User: The target is a PIK-related kinase FAT domain-containing protein from Globisporangium, possibly just one domain of it.

Target sequence: MEYLKHDVPSVDTVVEEDKLQKKLALAQSQRNWKLEAQALMQLGQLMKWKGLMDQGDAFLEQSATILRDHTFEDEETQVEADQ

Starting nanobody, numbered sequentially along the chain: QVQLQESGGGLVAAGGSLRLSCAASGNSISGYVMGWYRQAPGKERELVASISLNGGTDYADSVKGRFTISRDNAKNTVYLAMASLKPEDTAVYYCAALFFLGGSPNLDLLFEFDYWGQGTQVTVSS

Folding the sequences together gives this model.
């Protein structure tokens, strides 16, 4: 992460957070697990960007759980040291 | 919310070059992964090129070595430089943005871009 560099993104996160919360709620109501996992991943990244690390980690873990449960039997989590 | 407007499309002879531009407004693109998609008649929309917040790029195999995506955050603009154009590059090209504040997302799990432009037609004559 490079949030301490000179080129901090000048992004209006309030609007994007609201949109992501609505995206998440819609995905859950439609049982659209792909959209749900994407929204959770984006929310997790946003929370960590805001310095809310525990909330960010919780969102990211929820996303990872959905992806593990729906996309593959491949147990790549033991090699998730990357990235 | 970000709004995206493409320009620079047109008719070009095979072997020629074009440069597409995507002007963003409503928010800074510095927080977004940007991409170019294309859709030819009767075909599904396909990702052609993407560029991360940190400048990392990825390309469809069909355009590697011929197309170059770039971004200018100060101008809030993304470009697609297209060279050695072929008739099969004929399509409507769309600029897209994905709000993504993580490190270097290569879109390993490409779900959906959140914002889309209206498209610009590129026609390559044989």
């Amino acid at each position: 992460m490079e949030y301490l560099k000179h080129d901090v993104p000048s992004v209006d996160t309030v609007v994007e957070e609201d949109k992501l919360q609505k995206k998440l709620a819609l995905a859950q109501s439609q049982r659209n697990w792909k959209l749900e996992a994407q929204a959770l991943m984006q929310l997790g990244q946003l929370m960590k960007w805001k310095g809310l690390m525990d909330q960010g980690d919780a969102f990211l873990e929820q996303s990872a759980t959905i992806l593990r449960d729906h996309t593959f039997e491949d147990e790549e989590t033991q090699v998730e040291a990357d990235q | 919310q970000v709004q995206l407007q493409e320009s620079g499309g047109g008719l070009v002879a095979a072997g020629g070059s074009l440069r597409l531009s995507c002007a963003a407004s409503g928010n800074s693109i510095s927080g977004y992964v940007m991409g170019w998609y294309r859709q030819a008649p009767g075909k599904e929309r396909e990702l052609v090129a993407s560029i991360s917040l940190n400048g990392g790029t990825d390309y469809a195999d069909s355009v590697k070595g011929r197309f170059t995506i770039s971004r200018d955050n100060a101008k809030n603009t993304v470009y697609l430089a297209m060279a050695s154009l072929k008739p099969e590059d004929t399509a409507v090209y769309y600029c897209a943005a994905l709000f993504f504040l993580g490190g270097s997302p290569n879109l390993d799990l490409l779900f959906e871009f959140d914002y889309w432009g209206q498209g610009t037609q590129v026609t390559v004559s044989s």

Model: All structures and outcomes here are computed predictions, and none is a laboratory measurement.

User: The first trial makes G31R in the binder's CDR1 and G102S in CDR3. G31 brushes the target's P9 and V11, and G102 brushes its Q45. What happens?

Model: The variant is predicted to bind far worse, and no reliable pose emerges. Either site may need glycine's small size or backbone freedom, but the pair cannot show which. The starting design remains the incumbent, the best so far.

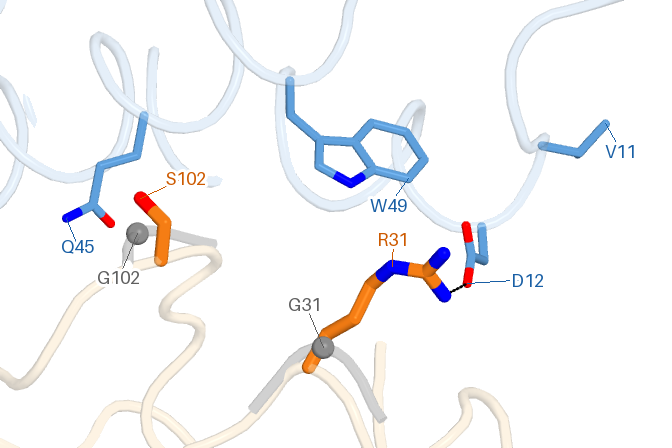
G31R and G102S near target V11, D12, Q45 and W49, with old side chains gray, new ones orange and target residues blue. Only one of the repeated predictions is pictured each time, with dashes for its possible hydrogen bonds; some don't hold up in repeat predictions, and the text doesn't count them.

User: The binder's F111, in CDR3, rests against target Q38 and M41. What does F111L do?

Model: Predicted binding is about unchanged, so the incumbent stays. Leucine only grazes Q38 and loses M41, which suggests that the ring's contacts contribute little here.

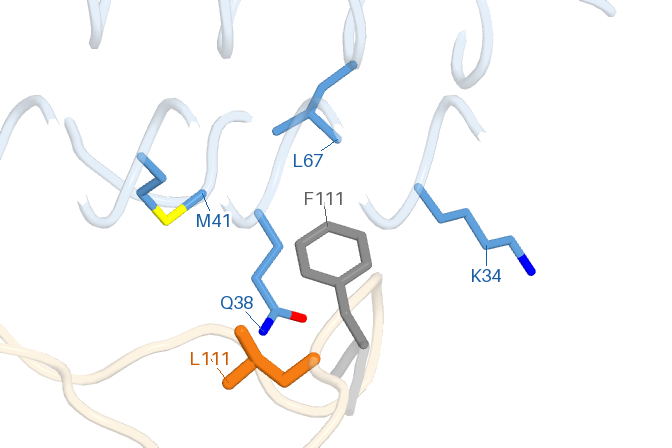
F111L with target K34, Q38, M41 and L67.

User: And N27R in CDR1? The asparagine lies against target V11 and D12 and hydrogen-bonds to the D12 backbone.

Model: That is a predicted loss, and it is dropped. Arginine forms a salt bridge with D12 and reaches V15, but gives up V11 and the backbone bond. Elsewhere, binder L101 picks up target Q45, while binder Y115 stops packing against target E16. An exposed charge pair probably cannot replace the short asparagine's fit against this loop.

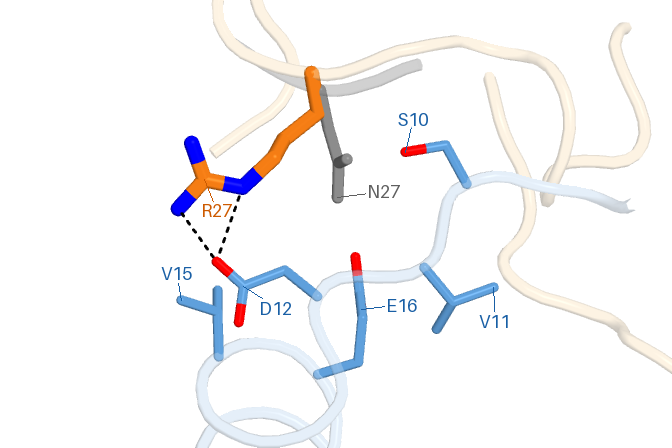
N27R with target S10, V11, D12, V15 and E16.

User: Next come F99Y and L109R, both in CDR3. F99 nestles among target V11, E16, L20 and L46, with a backbone hydrogen bond to Q42. L109 has no consistent contact.

Model: The pair is predicted to destabilize the complex and is not kept. Y99 retains E16, L20 and the backbone bond but loses V11 and L46, while R109 skims target K34 and E75. A hydroxyl may sit poorly in the greasy site around binder position 99, though the arginine could also be responsible.

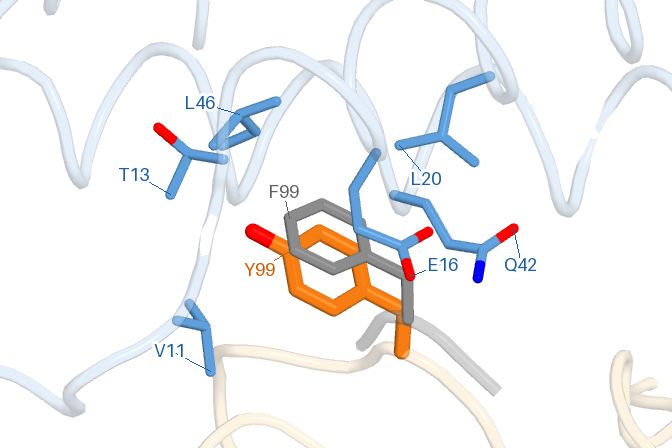
F99Y with target V11, T13, E16, L20, Q42 and L46.

User: L101 in CDR3 leans on the target's L46 and W49. How does L101G fare?

Model: It is predicted to bind far worse, with no dependable placement on the target. Glycine removes the side chain covering that hydrophobic patch and loosens the loop, so the leucine looks like an anchor. It stays.

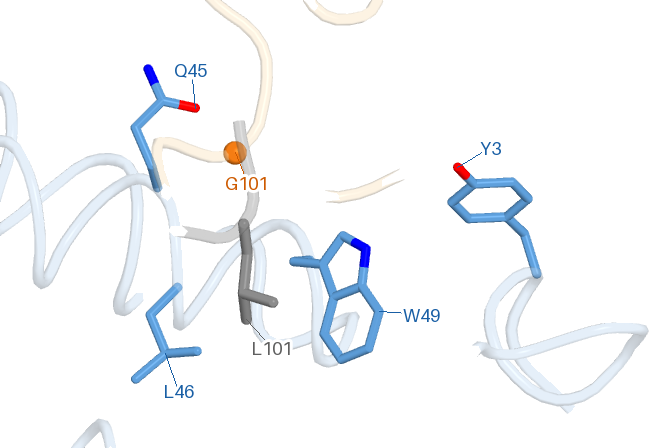
L101G with target Y3, Q45, L46 and W49.

User: What about D114I? This CDR3 aspartate makes a salt bridge with target K23 and a hydrogen bond with Q42.

Model: The result is a large predicted loss, without a trustworthy pose. Isoleucine can make neither interaction and would probably leave those polar groups without a partner. The incumbent keeps D114.

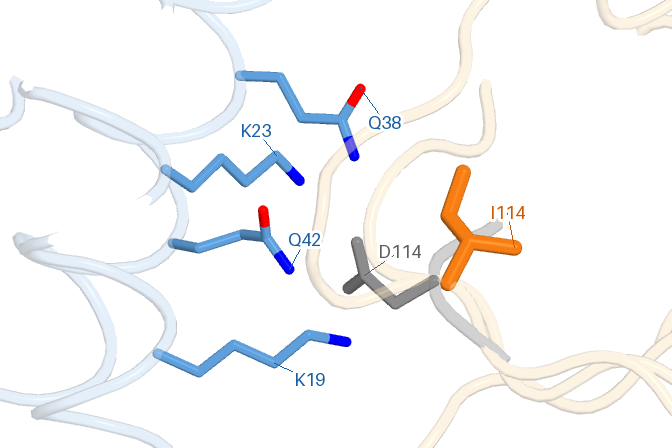
D114I overlaid on the earlier pose, with target K19, K23, Q38 and Q42.

User: L109P changes the CDR3 leucine that has no lasting contact with the target. Does it matter?

Model: It is predicted to bind better and becomes the incumbent. Proline makes no lasting contact either, so its contacts do not explain the gain. Its ring restricts the backbone and may help hold CDR3 in a suitable shape.

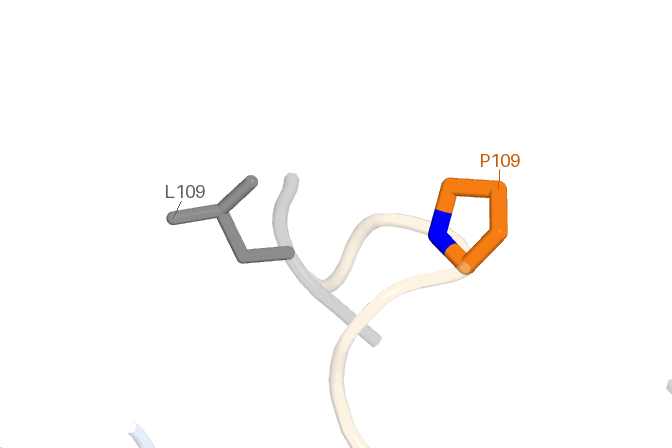
L109P, with no target residue near enough to draw.

User: With P109 in place, the next trial combines L53T in CDR2 and Y115N in CDR3. L53 has no regular contact, while Y115 lies along target E16 and K19 and hydrogen-bonds to E16.

Model: This variant is predicted to bind worse and is set aside. Neither new residue engages the target, and binder F111 slips off target Q38. Asparagine is probably too short to replace tyrosine, although an effect of L53T cannot be excluded.

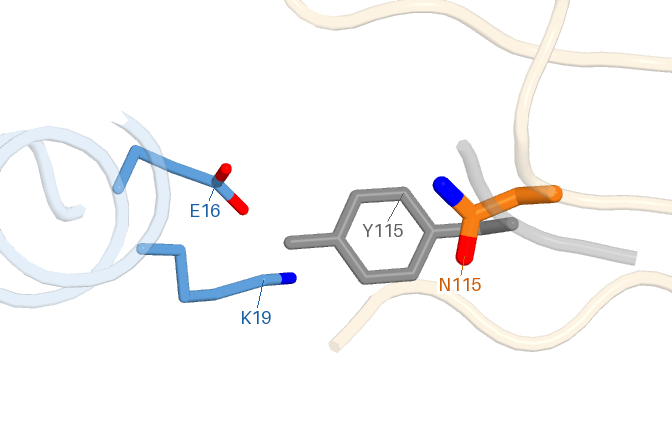
Y115N with target E16 and K19.

User: Back at the binder's L101, which covers target L46 and W49, what does L101D give?

Model: It is predicted to destabilize the complex severely, so leucine remains. Aspartate sits against Q45 and W49 but loses L46, and binder F99 now reaches W49. A charge is probably costly on this patch. Together with the glycine result, this points to a need for hydrophobic bulk.

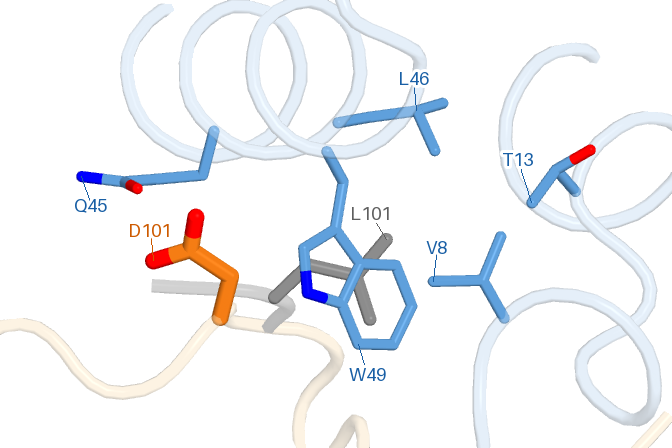
L101D with target V8, T13, Q45, L46 and W49.

User: Now F99H and S104K, both in CDR3. In the incumbent, F99 contacts target E16, L20 and L46 and bonds to Q42 through its backbone. S104 has no stable contact.

Model: A large predicted loss rules them out, and the binder cannot be placed with confidence. Histidine, like tyrosine, brings polarity to a site lined with leucines, which may be the trouble. Neither is tried alone, however, so that remains an inference.

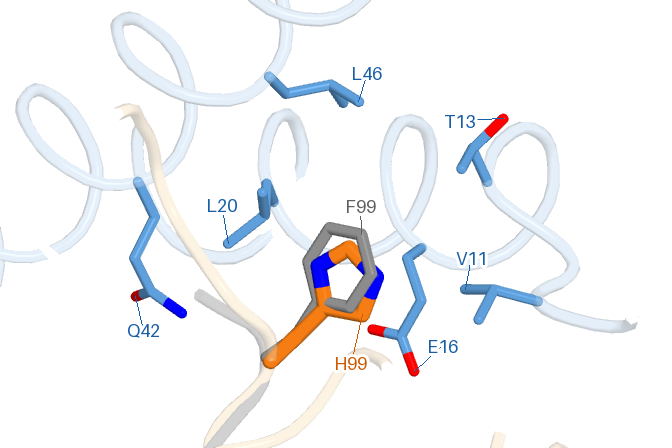
F99H overlaid on the earlier pose, with target V11, T13, E16, L20, Q42 and L46.

User: How about G56S in CDR2 with L110G in CDR3? G56 has no persistent contact, and the incumbent's L110 rests on target W33, K34 and L67.

Model: Together they are predicted to bind worse, and the incumbent stands. S56 stays clear of the target, and G110 only grazes K34 and Q38. Lost hydrophobic packing or a floppier CDR3 could explain it, though G56S may contribute.

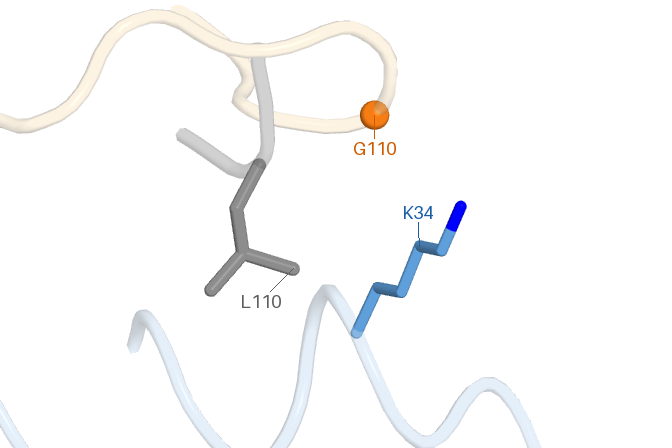
L110G with target K34.

User: L98N and L101V both fall in CDR3. L98 lightly touches target Q38 and Q42, and L101 sits on L46 and W49. What is the outcome?

Model: The pair is predicted to destabilize the complex greatly and is discarded. N98 keeps the light contacts, but V101 has no steady hold. Binder F100 also loses target M41, while binder F111 gains target A37. Valine is hydrophobic but shorter than leucine, so reach may matter too, although L98N could share the blame.

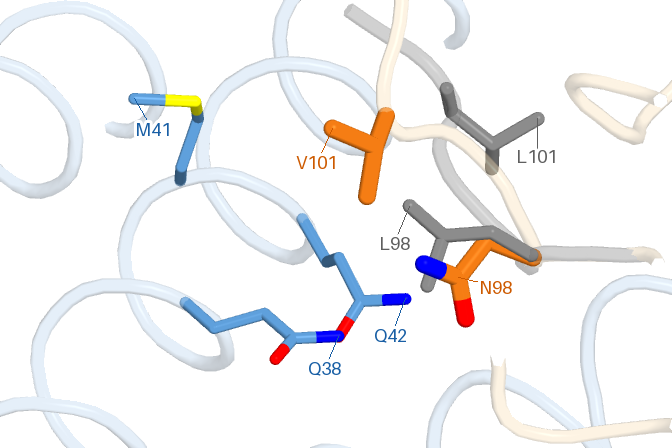
L98N and L101V with target Q38, M41 and Q42.

User: S28 in CDR1 skims the target's P9, S10 and V11. What comes of S28I?

Model: A predicted loss follows, so serine stays. Isoleucine still only brushes S10 and V11 and no longer meets P9. The contacts explain little, but the branched side chain may add exposed greasy surface without finding a pocket.

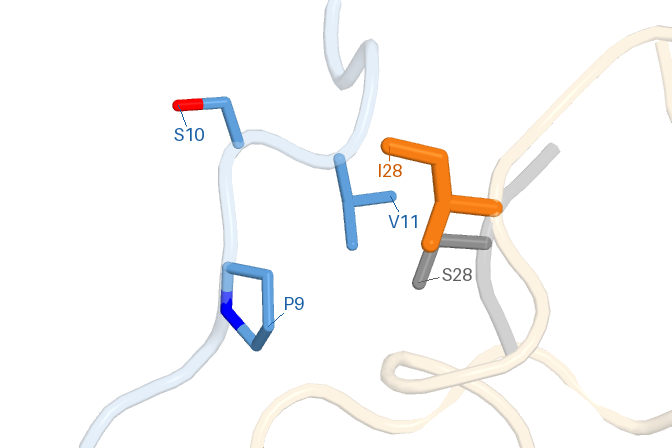
S28I with target P9, S10 and V11.

User: And Y115R? The binder's tyrosine stacks against target E16 and K19, with its hydrogen bond to E16.

Model: It is predicted to bind far worse, with no credible pose, and is not carried forward. Arginine could in principle pair with E16, but it would also bring positive charge near K19. Given the asparagine variant too, the site seems to prefer a neutral ring that both packs and hydrogen-bonds.

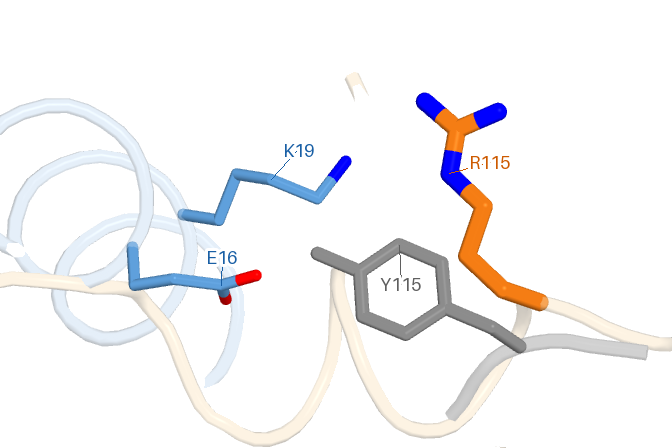
Y115R overlaid on the earlier pose, with target E16 and K19.

User: Next are L98I and L110K in CDR3. L98 just reaches target Q38 and Q42, while L110 lies against W33, K34 and L67.

Model: The combination is predicted to destabilize the complex, leaving the incumbent in place. I98 packs more closely on both glutamines, but K110 merely grazes K34, and binder Y115 loses its packing on target K19. Lysine may be repelled by K34 and, like glycine, misses the hydrophobic neighbors. The two mutations' effects cannot be separated.

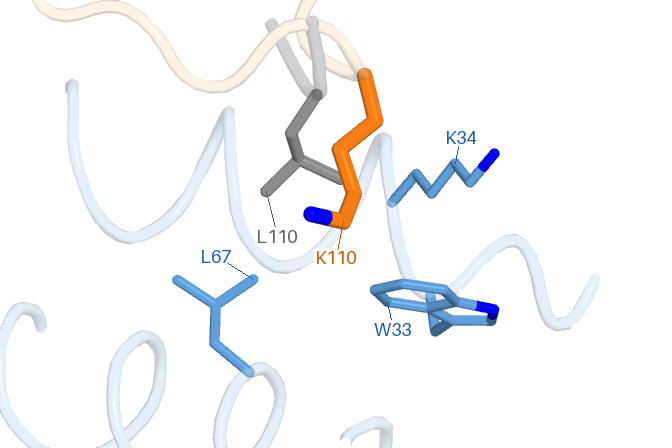
L110K with target W33, K34 and L67.

User: What about S104A with D114T, again in CDR3? S104 holds no steady contact, and D114 pairs with target K23 and hydrogen-bonds to Q42.

Model: They bring a large predicted loss and no convincing pose, so neither is kept. Threonine can hydrogen-bond but, like isoleucine, lacks a negative charge for K23. That makes D114T the likelier cause, though S104A is untested alone.

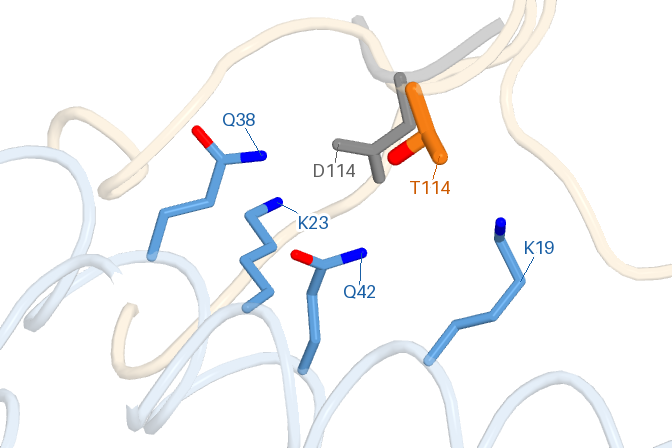
D114T overlaid on the earlier pose, with target K19, K23, Q38 and Q42.

User: F111Y adds a hydroxyl to the binder ring that meets target Q38 and M41. How does that do?

Model: It is predicted to bind worse, and phenylalanine stays. Tyrosine touches the same residues, so the contacts offer no explanation. Since leucine is tolerated earlier, the position may simply prefer a nonpolar side chain.

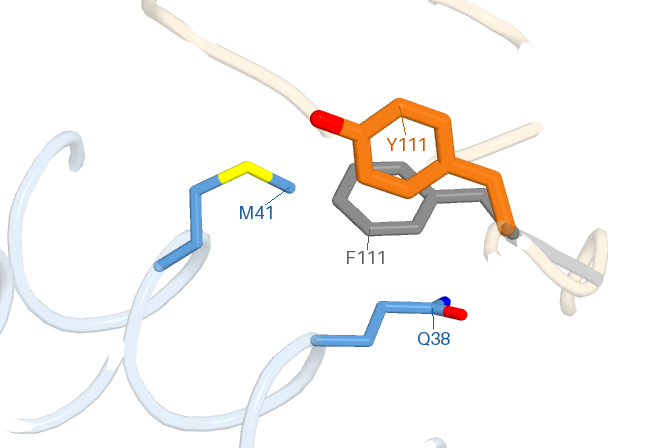
F111Y with target Q38 and M41.

User: Now F111L returns alongside L98D. Binder F111 rests on target Q38 and M41, and binder L98 brushes Q38 and Q42.

Model: This variant is predicted to bind far worse and is dropped. Neither new residue keeps a regular contact, and binder E112 loses its backbone hydrogen bond to target Q38. F111L alone is about neutral, albeit before P109 is introduced, so suspicion falls on L98D. A charge at the base of CDR3 may disturb the loop.

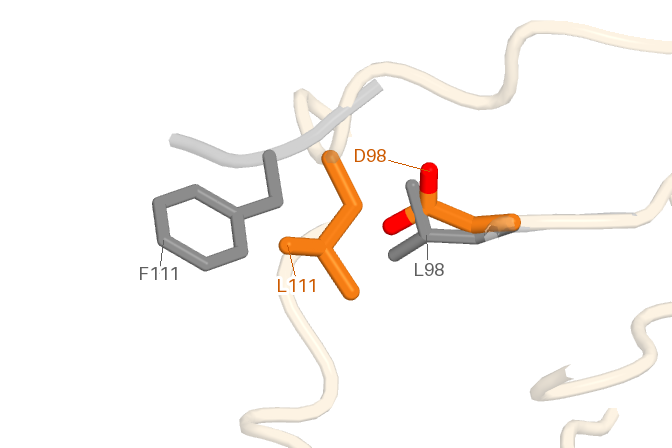
L98D and F111L, with no target residue near enough to draw.

User: What do L53R in CDR2 and F100W in CDR3 do? L53 has no settled contact, and F100 lies across target M41, Q42 and Q45.

Model: They are predicted to stabilize the complex, and the variant becomes the incumbent. W100 covers the same residues, and R53 lightly touches target W49. The backbones of binder L101 and G102 gain hydrogen bonds to target Q45, while binder F111 loses target M41. The broader ring may seat the loop better on this helix, but neither mutation can be credited alone.

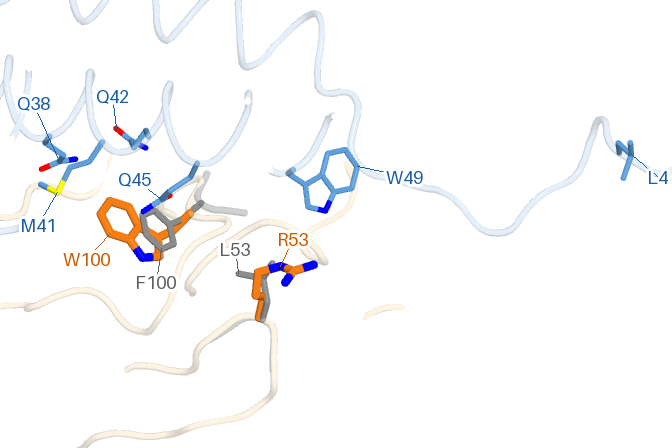
L53R and F100W with target L4, Q38, M41, Q42, Q45 and W49.

User: Which design is best overall, and what does this target want from a binder?

Model: The best carries L53R, F100W and L109P. It is predicted to bind far better than the start, with a confidently modelled interface.

Final sequence: QVQLQESGGGLVAAGGSLRLSCAASGNSISGYVMGWYRQAPGKERELVASISRNGGTDYADSVKGRFTISRDNAKNTVYLAMASLKPEDTAVYYCAALFWLGGSPNLDPLFEFDYWGQGTQVTVSS

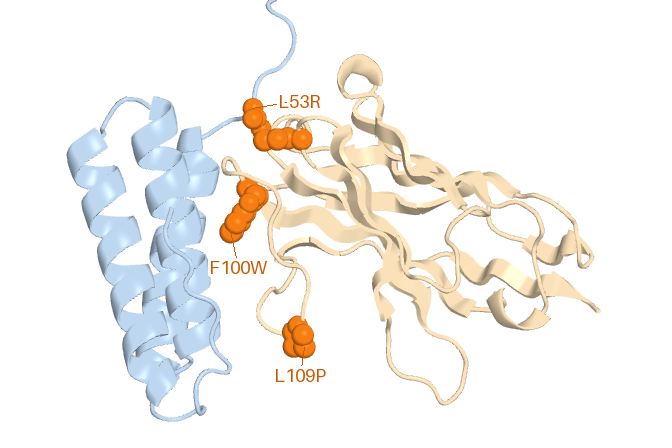
The whole final complex, with the target pale blue, the binder pale orange and side chains that differ from the start as orange spheres.

The predictions favor a hydrophobic stretch of CDR3 against the target's helices: binder F99 on L20 and L46, a large aromatic at binder position 100 across M41, Q42 and Q45, and binder L101 on L46 and W49. Backbone hydrogen bonds to the target's Q38, Q42 and Q45 accompany this packing.

On the polar side, they favor the binder's acidic D114 facing target K23 and its Y115 against target E16 and K19. In CDR1, the short N27 and S28 suit the target's loop from S10 to D12, while Y32 hydrogen-bonds to target E16. Proline is preferred at binder position 109, perhaps for loop shape, and position 111 does best with a nonpolar side chain.

They disfavor shrinking or charging binder L101, removing the charge of D114, putting arginine at 27 or 115, and putting isoleucine at 28. Less certainly, because the evidence comes from paired mutations, they argue against polar rings at 99 and against replacing L98, L110 or the glycines at 31 and 102.